# Design review: a nanobody against pyridoxamine 5'-phosphate oxidase

The starting design is a 124-residue nanobody that sits on pyridoxamine 5'-phosphate oxidase from Chloroflexota, mainly through its CDR1 and CDR3 loops. However plausible, the structures and binding effects described here are computed, not measured.

Target sequence: MNDNPRLQTERNIWLATTRPNGKPHLIPIWFVWVEERFYICTGGDSVKVKNLMANPRASVALEDGNRPLIAECTVRFVEKPFPEAVVQTFIDKFDWDIRNDSSYGALVELAPEKWLSWQSG

Starting nanobody: QVKLEESGGGLVQAGGSLRLSCAASERLAPQDTVAWFRQAPGAEREFVAVILLAGGRTYYADSVKGRFTISRDNAKVTVYLQMNNLKREDTAVYFCAVLDLDLYSSGPENYTYWGQGTQVTVSS

The two are predicted to dock like this:
């Protein structure tokens, strides 16, 4: 369980995925934290989605490297209808109703399996 | 899958203006970044302008600064490129592209979705 308040307030994770050829991919992306899971909503034909379809493992980190909070995650794609708590959190945090973006709408759940967090000096 | 359709191209005299439109088949997400690129015959695709939809920030290639303006409609379905004081060097096929991240990029390889392009020809 992780109830760090930064999971509610910060806008971006850095999302690391692996391309089919093994080359790393790292991008910042908006997220919500709901019921102990990260959620992102993104384009279904994007590089990150293709990577996750081939290899459903990802690492995520919050933005501040002086206060690192990192999770190693497994990934699943969420089928419609999307969970109400997730939809509402995207609306509250980003004024974004993700149900309205059907062409882009891959909703991806990232479930933490291992947390890495350490104090900086 | 979003589809992008450019329109508004054509033949125009040097010094003239055109307004290009990029219509998306679905509403663009507030996280999205939309850019215009262009490609002259025998050349690589070249960055022209970009708008980050969340904050409305815009960036331009040096060659078009002060002459071109990228904008969007309130419904976030259409992105525009107003092109003023056109020069022969602006002759190219213009493409719109979407990146599903709130991230400035001038590299065409980073964009996920592309239109088919619209021809702009500037005559002397």
């Amino acid at each position: 369980m992780n109830d760090n308040p930064r999971l509610q307030t910060e806008r971006n994770i850095w999302l690391a995925t692996t391309r089919p050829n093994g080359k790393p991919h790292l991008i910042p992306i908006w997220f919500v934290w709901v019921e102990e899971r990260f959620y992102i909503c993104t384009g279904g034909d994007s590089v990150k989605v293709k990577n996750l379809m081939a290899n459903p493992r990802a690492s995520v980190a919050l933005e501040d490297g002086n206060r690192p909070l990192i999770a190693e995650c497994t990934v699943r794609f969420v089928e419609k209808p999307f969970p109400e708590a997730v939809v509402q959190t995207f609306i509250d945090k980003f004024d974004w109703d993700i149900r309205n973006d059907s062409s882009y709408g891959a909703l991806v759940e990232l479930a933490p399996e291992k947390w890495l967090s350490w104090q900086s000096g | 899958q979003v589809k992008l359709e450019e329109s508004g191209g054509g033949l125009v005299q040097a010094g003239g203006s055109l307004r290009l439109s990029c219509a998306a088949s679905e509403r663009l997400a507030p996280q999205d970044t939309v850019a215009w690129f262009r490609q002259a015959p025998g050349a690589e695709r070249e960055f022209v302008a970009v708008i980050l939809l969340a904050g409305g920030r815009t960036y331009y290639a040096d060659s078009v600064k002060g002459r071109f303006t990228i904008s969007r409609d309130n419904a976030k379905v259409t992105v525009y490129l107003q092109m003023n004081n056109l020069k022969r060097e602006d002759t190219a096929v213009y493409f719109c592209a979407v990146l599903d991240l709130d991230l400035y990029s001038s590299g065409p390889e980073n964009y996920t979705y592309w239109g088919q392009g619209t021809q702009v020809t500037v005559s002397s």

Numbering is sequential along each chain and follows no antibody scheme. In CDR1, Pro30 and Gln31 lie against the target's Trp30 and Trp96. In CDR3, Asp100 pairs with the target's Lys48, while Leu101 and Leu103 cover a nonpolar stretch of target strand from Ile27 to Ile29. Each trial modifies the incumbent, the best design so far.

## 1. E26G

Glu26 in CDR1 rests against the target's Ser103 and hydrogen-bonds to it. On a quick computational pass, E26G seems binding-neutral.

Gly26 makes no lasting contact, and the binder's Asp102 also comes away from the target's Trp30. The bond to the loop serine probably adds little, perhaps because water can replace it. The starting design stays.

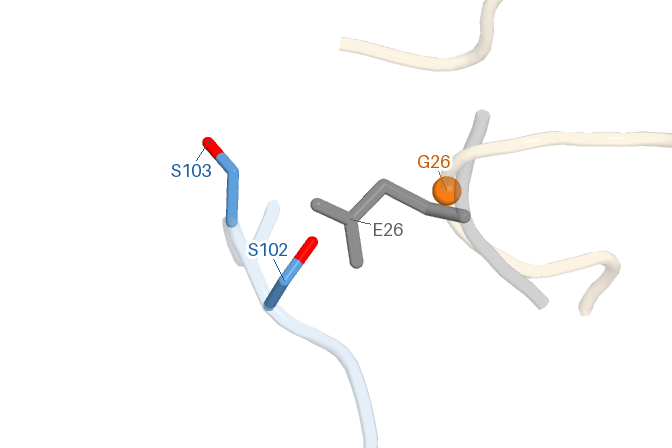
E26G near the target's Ser102 and Ser103, with the old side chain gray, the new one orange and target residues blue. Dashes in these pictures mark polar contacts in a single prediction; the discussion ignores those that don't recur across predictions.

## 2. L101W

This mutation puts tryptophan in place of CDR3's Leu101, which lies against the target's Ile27 and Ile29. Next to the incumbent, the L101W variant is predicted to bind worse.

Trp101 keeps Ile27 but exchanges Ile29 for the target's Pro28. A branched leucine may fit the two isoleucines better than a broad, flat ring does. Leucine is retained.

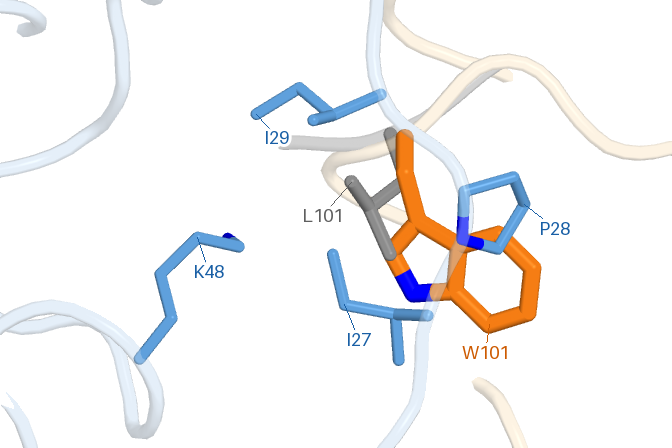
L101W beside the target's Ile27, Pro28, Ile29 and Lys48.

## 3. Q31E

Gln31 in CDR1 hydrogen-bonds to the backbone of the target's Trp30 and Cys41 and nestles against Trp30 and Trp96. In silico, the Q31E variant's affinity declines sharply relative to the incumbent.

No reliable binding pose emerges. Glutamate has nearly the shape of glutamine but cannot donate a side-chain hydrogen bond, so the likely cost is an unsatisfied backbone partner and a charge sheltered among aromatic rings. The mutation is dropped.

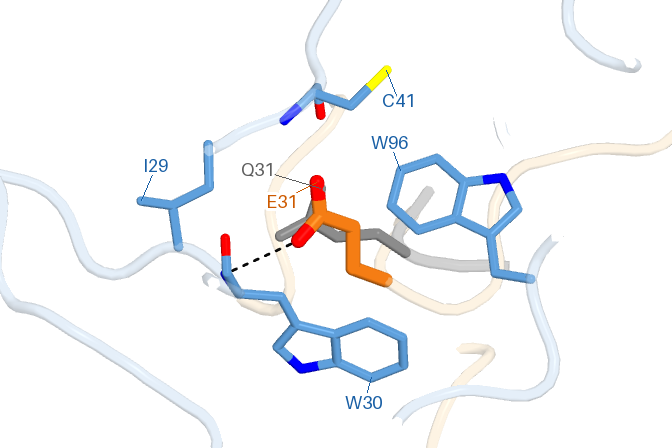
Q31E among the target's Ile29, Trp30, Cys41 and Trp96.

## 4. L28W/D100W/D102F

CDR1's Leu28 touches the target's Tyr104, and CDR3's Asp102 touches its Trp30. The binder's Asp100 hydrogen-bonds to the target's Thr42 and Gly43 backbone and forms a salt bridge with Lys48. A quick modelling pass suggests that L28W/D100W/D102F hurts binding badly.

The variant cannot be placed with confidence. Losing the Asp100 network is a plausible cause, but so is crowding from three large rings, and the trial cannot separate them. None is kept.

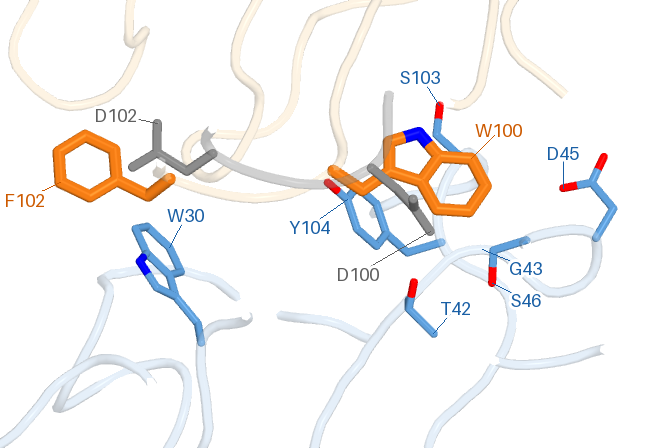
D100W and D102F with target residues including Trp30, Thr42, Gly43 and Tyr104.

## 5. L28M/L101F/Y113N

The binder's Leu28 contacts the target's Tyr104, and Leu101 spans its Ile27 and Ile29. Tyr113 in CDR3 leans on the target's Tyr104 and Asp45, hydrogen-bonding to the latter's backbone. Compared with the incumbent, the L28M/L101F/Y113N variant is expected to bind less well.

Met28 and Asn113 find no stable partners, and the binder's Thr112 leaves Asp45. Phe101, like the earlier tryptophan, meets the target's Ile27 and Pro28 but misses Ile29. Several packing losses may add up here, and the incumbent stands.

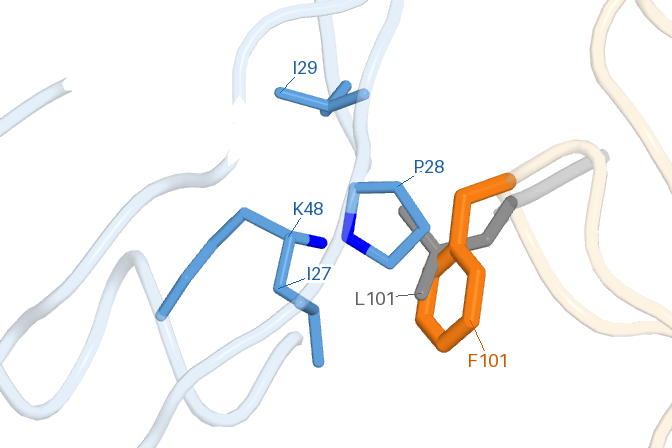
L101F with the target's Ile27, Pro28, Ile29 and Lys48.

## 6. A54I

Ala54 in CDR2 sits against the target's Trp30. The computed affinity of the A54I variant falls far below the incumbent's.

There is no trustworthy pose to inspect. Although isoleucine is chemically suited to a tryptophan surface, its branched bulk may not fit where a methyl group does. Alanine stays.

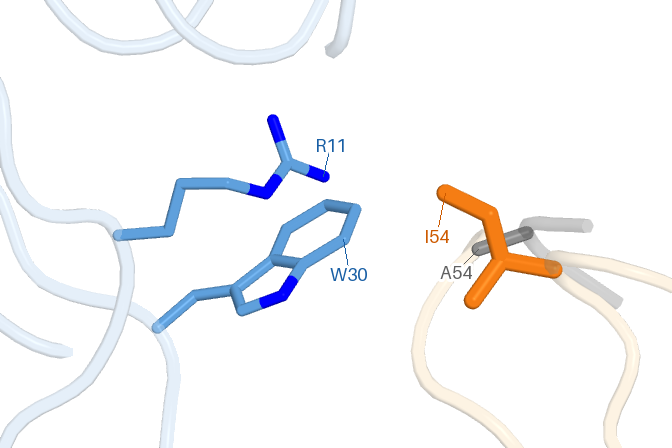
A54I near the target's Arg11 and Trp30.

## 7. Y104L

The binder's own Tyr104, in CDR3, has no persistent contact with the target. On a quick predictive pass, Y104L seems to help binding.

Leu104 makes no such contact either. The binder's Glu26 gains packing against the target's Ser102, while its Val2 loses the target's Tyr104 and its Thr112 and Tyr113 loosen from Asp45. These shifts do not explain the gain, though an effect on CDR3's shape is possible. The Y104L variant becomes the incumbent.

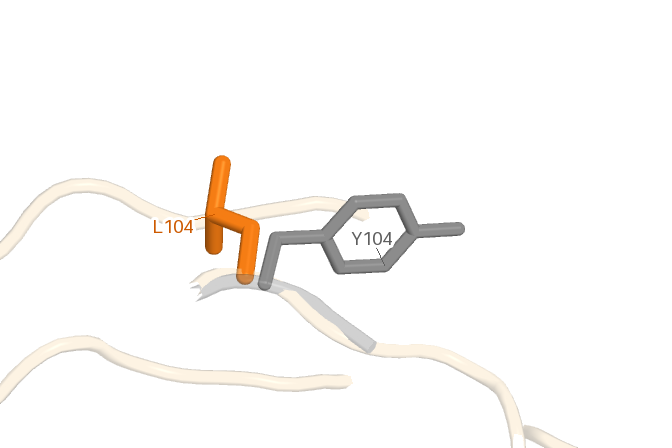
Y104L on the binder, with no target residue close enough to be drawn.

## 8. D32S/L103D

CDR1's Asp32 has no regular target partner, and CDR3's Leu103 now only grazes the target's Pro28. Next to the incumbent, the D32S/L103D variant binds far worse in the model.

Its pose is too uncertain to give contacts. A carboxylate at binder position 103 could be costly beside a nonpolar strand, or could repel the neighboring Asp100 and Asp102, but this trial isolates neither mutation. The pair is discarded.

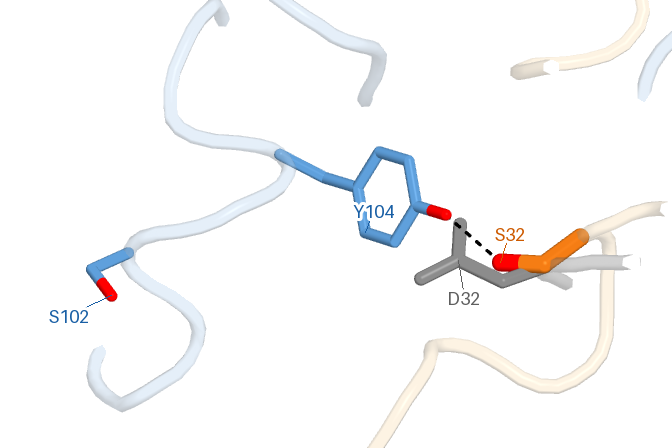
D32S near the target's Ser102 and Tyr104.

## 9. A29L/D102N

Ala29 in CDR1 touches the target's Trp96, and Asp102 in CDR3 both lies against and hydrogen-bonds to its Trp30. In silico, the A29L/D102N variant's affinity drops steeply from the incumbent's.

Leu29 keeps Trp96 and also reaches the target's Thr42, Asp101 and Tyr104, whereas Asn102 hardly meets Trp30. The binder's Asp100 gains contacts with the target's Ser46 and Lys48 but loses its bond to Thr42, and Leu101 slips off the target's Ile29. The larger leucine may displace its neighbors, or the weakened Trp30 contact may matter more. Neither mutation is kept.

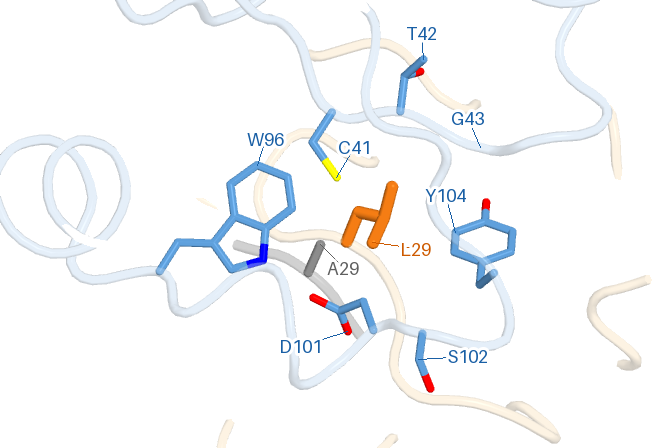
A29L amid target residues including Thr42, Trp96, Asp101 and Tyr104.

## 10. A54Q/D100N/Y113F

The binder's Ala54 contacts the target's Trp30, and its Asp100 holds Thr42, Gly43 and Lys48. Its Tyr113 only brushes the target's Gly43 to Asp45 and Ser103. A quick computed check of A54Q/D100N/Y113F points to a large loss of binding.

Gln54 still meets Trp30, and Phe113 settles on Ser103. Asn100 gives up the whole aspartate network for packing and a backbone hydrogen bond with the target's Tyr104, while the binder's Asp32 ends up near the like-charged target Asp101. The lost network is the leading suspect, although added bulk at position 54 may contribute. The incumbent is unchanged.

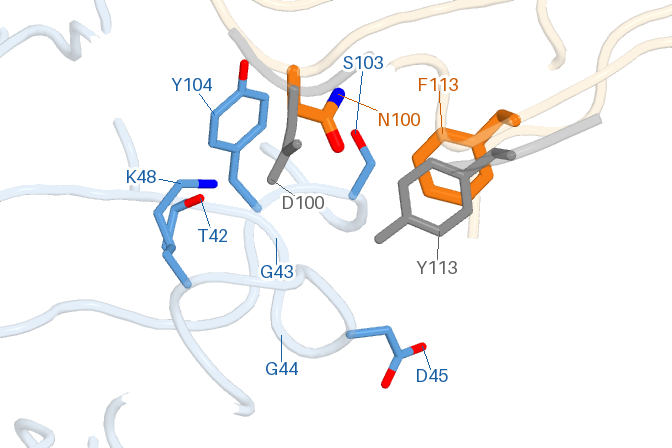
D100N and Y113F with target residues including Thr42, Gly43, Lys48, Ser103 and Tyr104.

## 11. D32S/N110E/T112L

Neither CDR1's Asp32 nor CDR3's Asn110 consistently reaches the target, and the binder's Thr112 just skims the target's Asp45. Set against the incumbent, the D32S/N110E/T112L variant is predicted to bind better.

Leu112 lies against the target's Asp45 and Ser46. Ser32 lightly touches the target's Tyr104, as Glu110 does its His25 and Ile27. Added packing and the removal of a charge near the target's Asp101 are both possible reasons, and no single mutation can take the credit. Since D32S is tolerated here, L103D looks the likelier cause of the loss in trial 8. All three mutations carry forward.

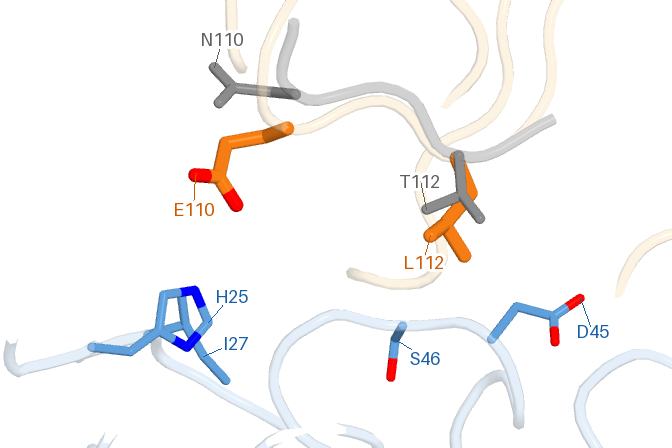
T112L and N110E with the target's His25, Ile27, Asp45 and Ser46.

## 12. L101F/Y113W

In the incumbent, Leu101 contacts the target's Ile27, Ile29 and Lys48, while Tyr113 makes glancing contact with its Asp45 and Ser103. In silico, the L101F/Y113W variant's affinity is about level with the incumbent's.

Phe101 again trades the target's Ile29 for Pro28, and Trp113 spreads over the target's Ser103 and Tyr104. The binder's Gln31 loses its bond to Cys41, and its Asp102 and Leu103 lose packing on Trp30 and Pro28. Better coverage at position 113 may offset a poorer fit at 101. The pair is not adopted.

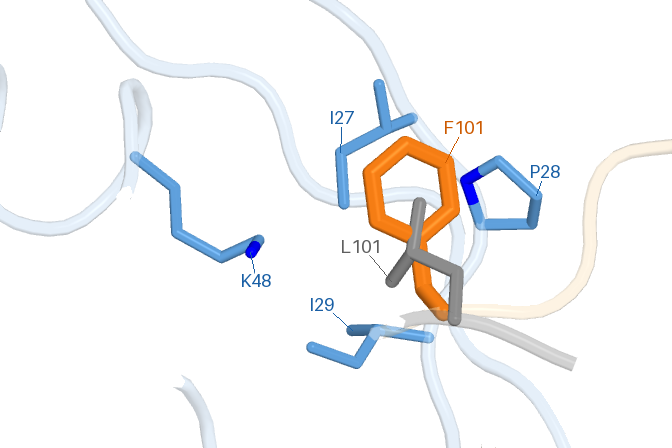
L101F alongside the target's Ile27, Pro28, Ile29 and Lys48.

## 13. T33S/L99S

Thr33 in CDR1 and Leu99 in CDR3 both lack sustained target contacts. On a quick pass through the prediction, T33S/L99S seems to strengthen binding.

Ser33 stays off the target, while Ser99 forms a backbone hydrogen bond to the target's Tyr104. That bond does not use the serine hydroxyl, so the benefit may be indirect, with one or both substitutions letting the loops settle differently. Both join the incumbent.

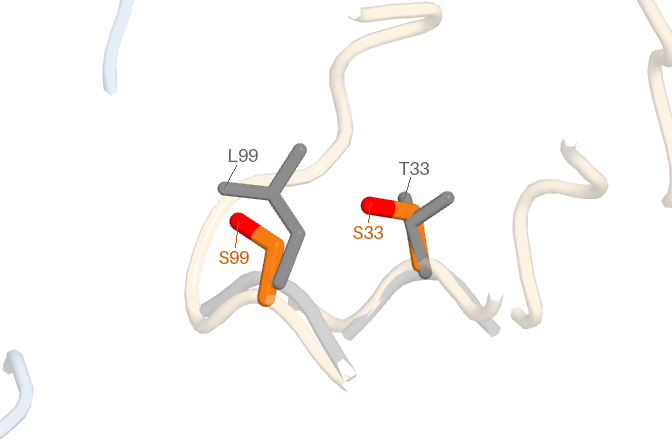
L99S and T33S, with no target residue near enough to be drawn.

## 14. S99R/L101M

In CDR3, Ser99 bonds through its backbone to the target's Tyr104, and Leu101 bridges the target's Ile27 and Ile29. Next to the incumbent, the S99R/L101M variant is modelled as the weaker binder.

Arg99 preserves the backbone bond, but Met101 holds only Ile27. The binder's Gln31 picks up Ile29, and its Tyr113 loses packing against the target's Ser103. Methionine's missing Ile29 contact echoes the other replacements for leucine, though arginine's size or charge could also be responsible. Both are dropped.

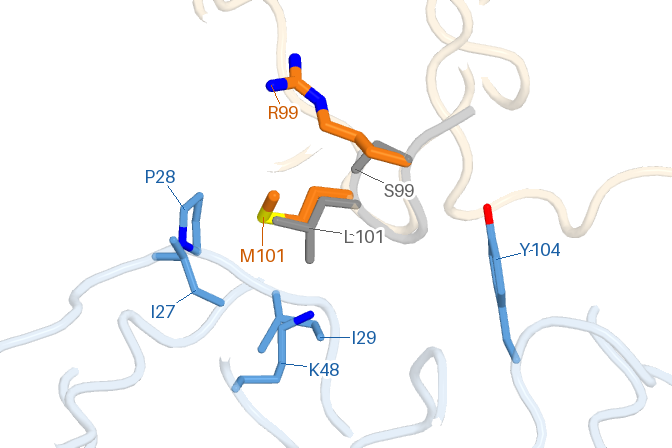
L101M and S99R with the target's Ile27, Pro28, Ile29, Lys48 and Tyr104.

## 15. S106T

This mutation adds a methyl group to CDR3's Ser106, which has no settled target contact. The S106T variant's computed affinity is roughly on par with the incumbent's.

Thr106 also stays clear of the target, which probably explains the tolerance. The binder's Glu109 gains a contact with the target's Val47, to no evident benefit. Serine is retained.

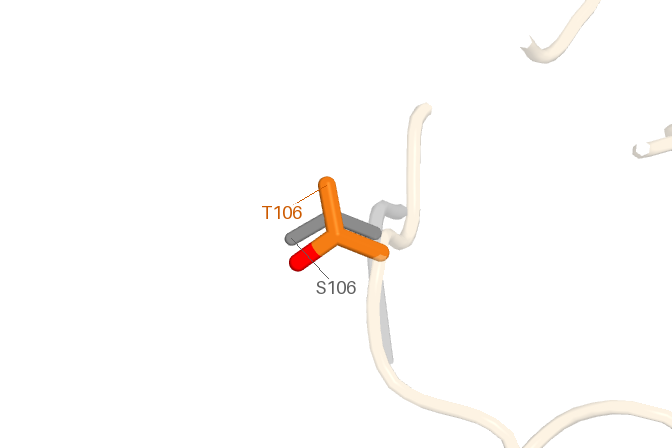
S106T, with no target residue within drawing range.

## 16. E110K/L112F

In the incumbent's CDR3, Glu110 hydrogen-bonds to the target's His25, and Leu112 rests on its Ser46. A quick computational look at E110K/L112F suggests that it severely weakens binding.

The nanobody takes a different pose, in which neither new residue keeps hold of the target. Reversing the charge near His25 may be unfavorable, or the rigid phenyl ring may not fit where leucine does. The change of pose leaves the cause open, and the incumbent stays.

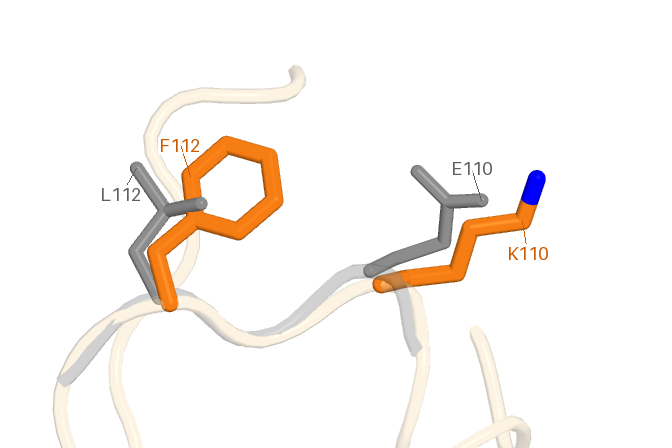
L112F and E110K, with the old binder laid onto the new pose and no target residue close enough to be drawn.

## The resulting design

The best design is the one from trial 13. It carries D32S/T33S/L99S/Y104L/N110E/T112L and is predicted to bind far better than the start.

Final nanobody: QVKLEESGGGLVQAGGSLRLSCAASERLAPQSSVAWFRQAPGAEREFVAVILLAGGRTYYADSVKGRFTISRDNAKVTVYLQMNNLKREDTAVYFCAVSDLDLLSSGPEEYLYWGQGTQVTVSS

Its confidently modelled interface keeps the original core. Around that core, the binder's Ser32 and Ser99 hydrogen-bond to the target's Tyr104, Glu109 forms a salt bridge with the target's Arg19, and Glu110 and Leu112 engage its His25 and Ser46.

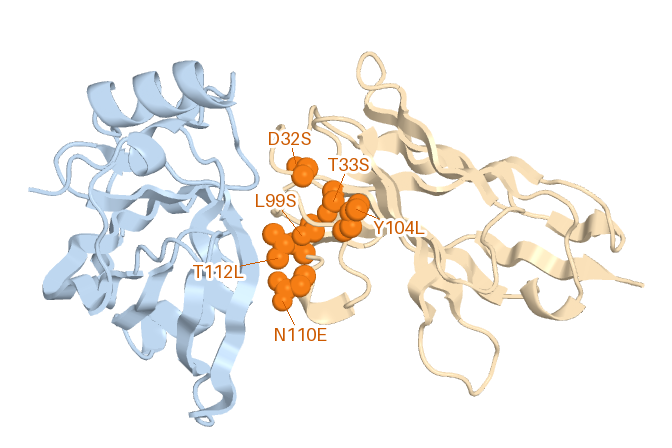
The whole final complex, with the target pale blue, the binder pale orange and side chains that differ from the start as orange spheres.

## What this target wants from a binder

At the target's Trp30 and Trp96, the predictions favor a close fit from the binder's Ala29, Pro30, Ala54 and Asp102, with a neutral Gln31 bonding to the target backbone. Single mutations argue strongly against an acid at 31 and branched bulk at 54. The case for Ala29 and Asp102 rests on combined mutations.

In CDR3, they favor aspartate at 100 for the target's Thr42, Gly43 and Lys48, and a nonpolar residue at 103 beside its Pro28, though neither position is tested alone. Leucine is preferred at 101, where it is the only side chain tried that reaches both of the target's Ile27 and Ile29.

The predicted gains all come from binder positions that initially make little or no contact: leucine at 104 and, as parts of groups, serines at 32, 33 and 99, glutamate at 110 and leucine at 112. Positions 26 and 106 tolerate the changes tried. Overall, the predictions favor refining this periphery while avoiding larger side chains in the core, loss of the acid at 100, and lysine at 110 combined with phenylalanine at 112.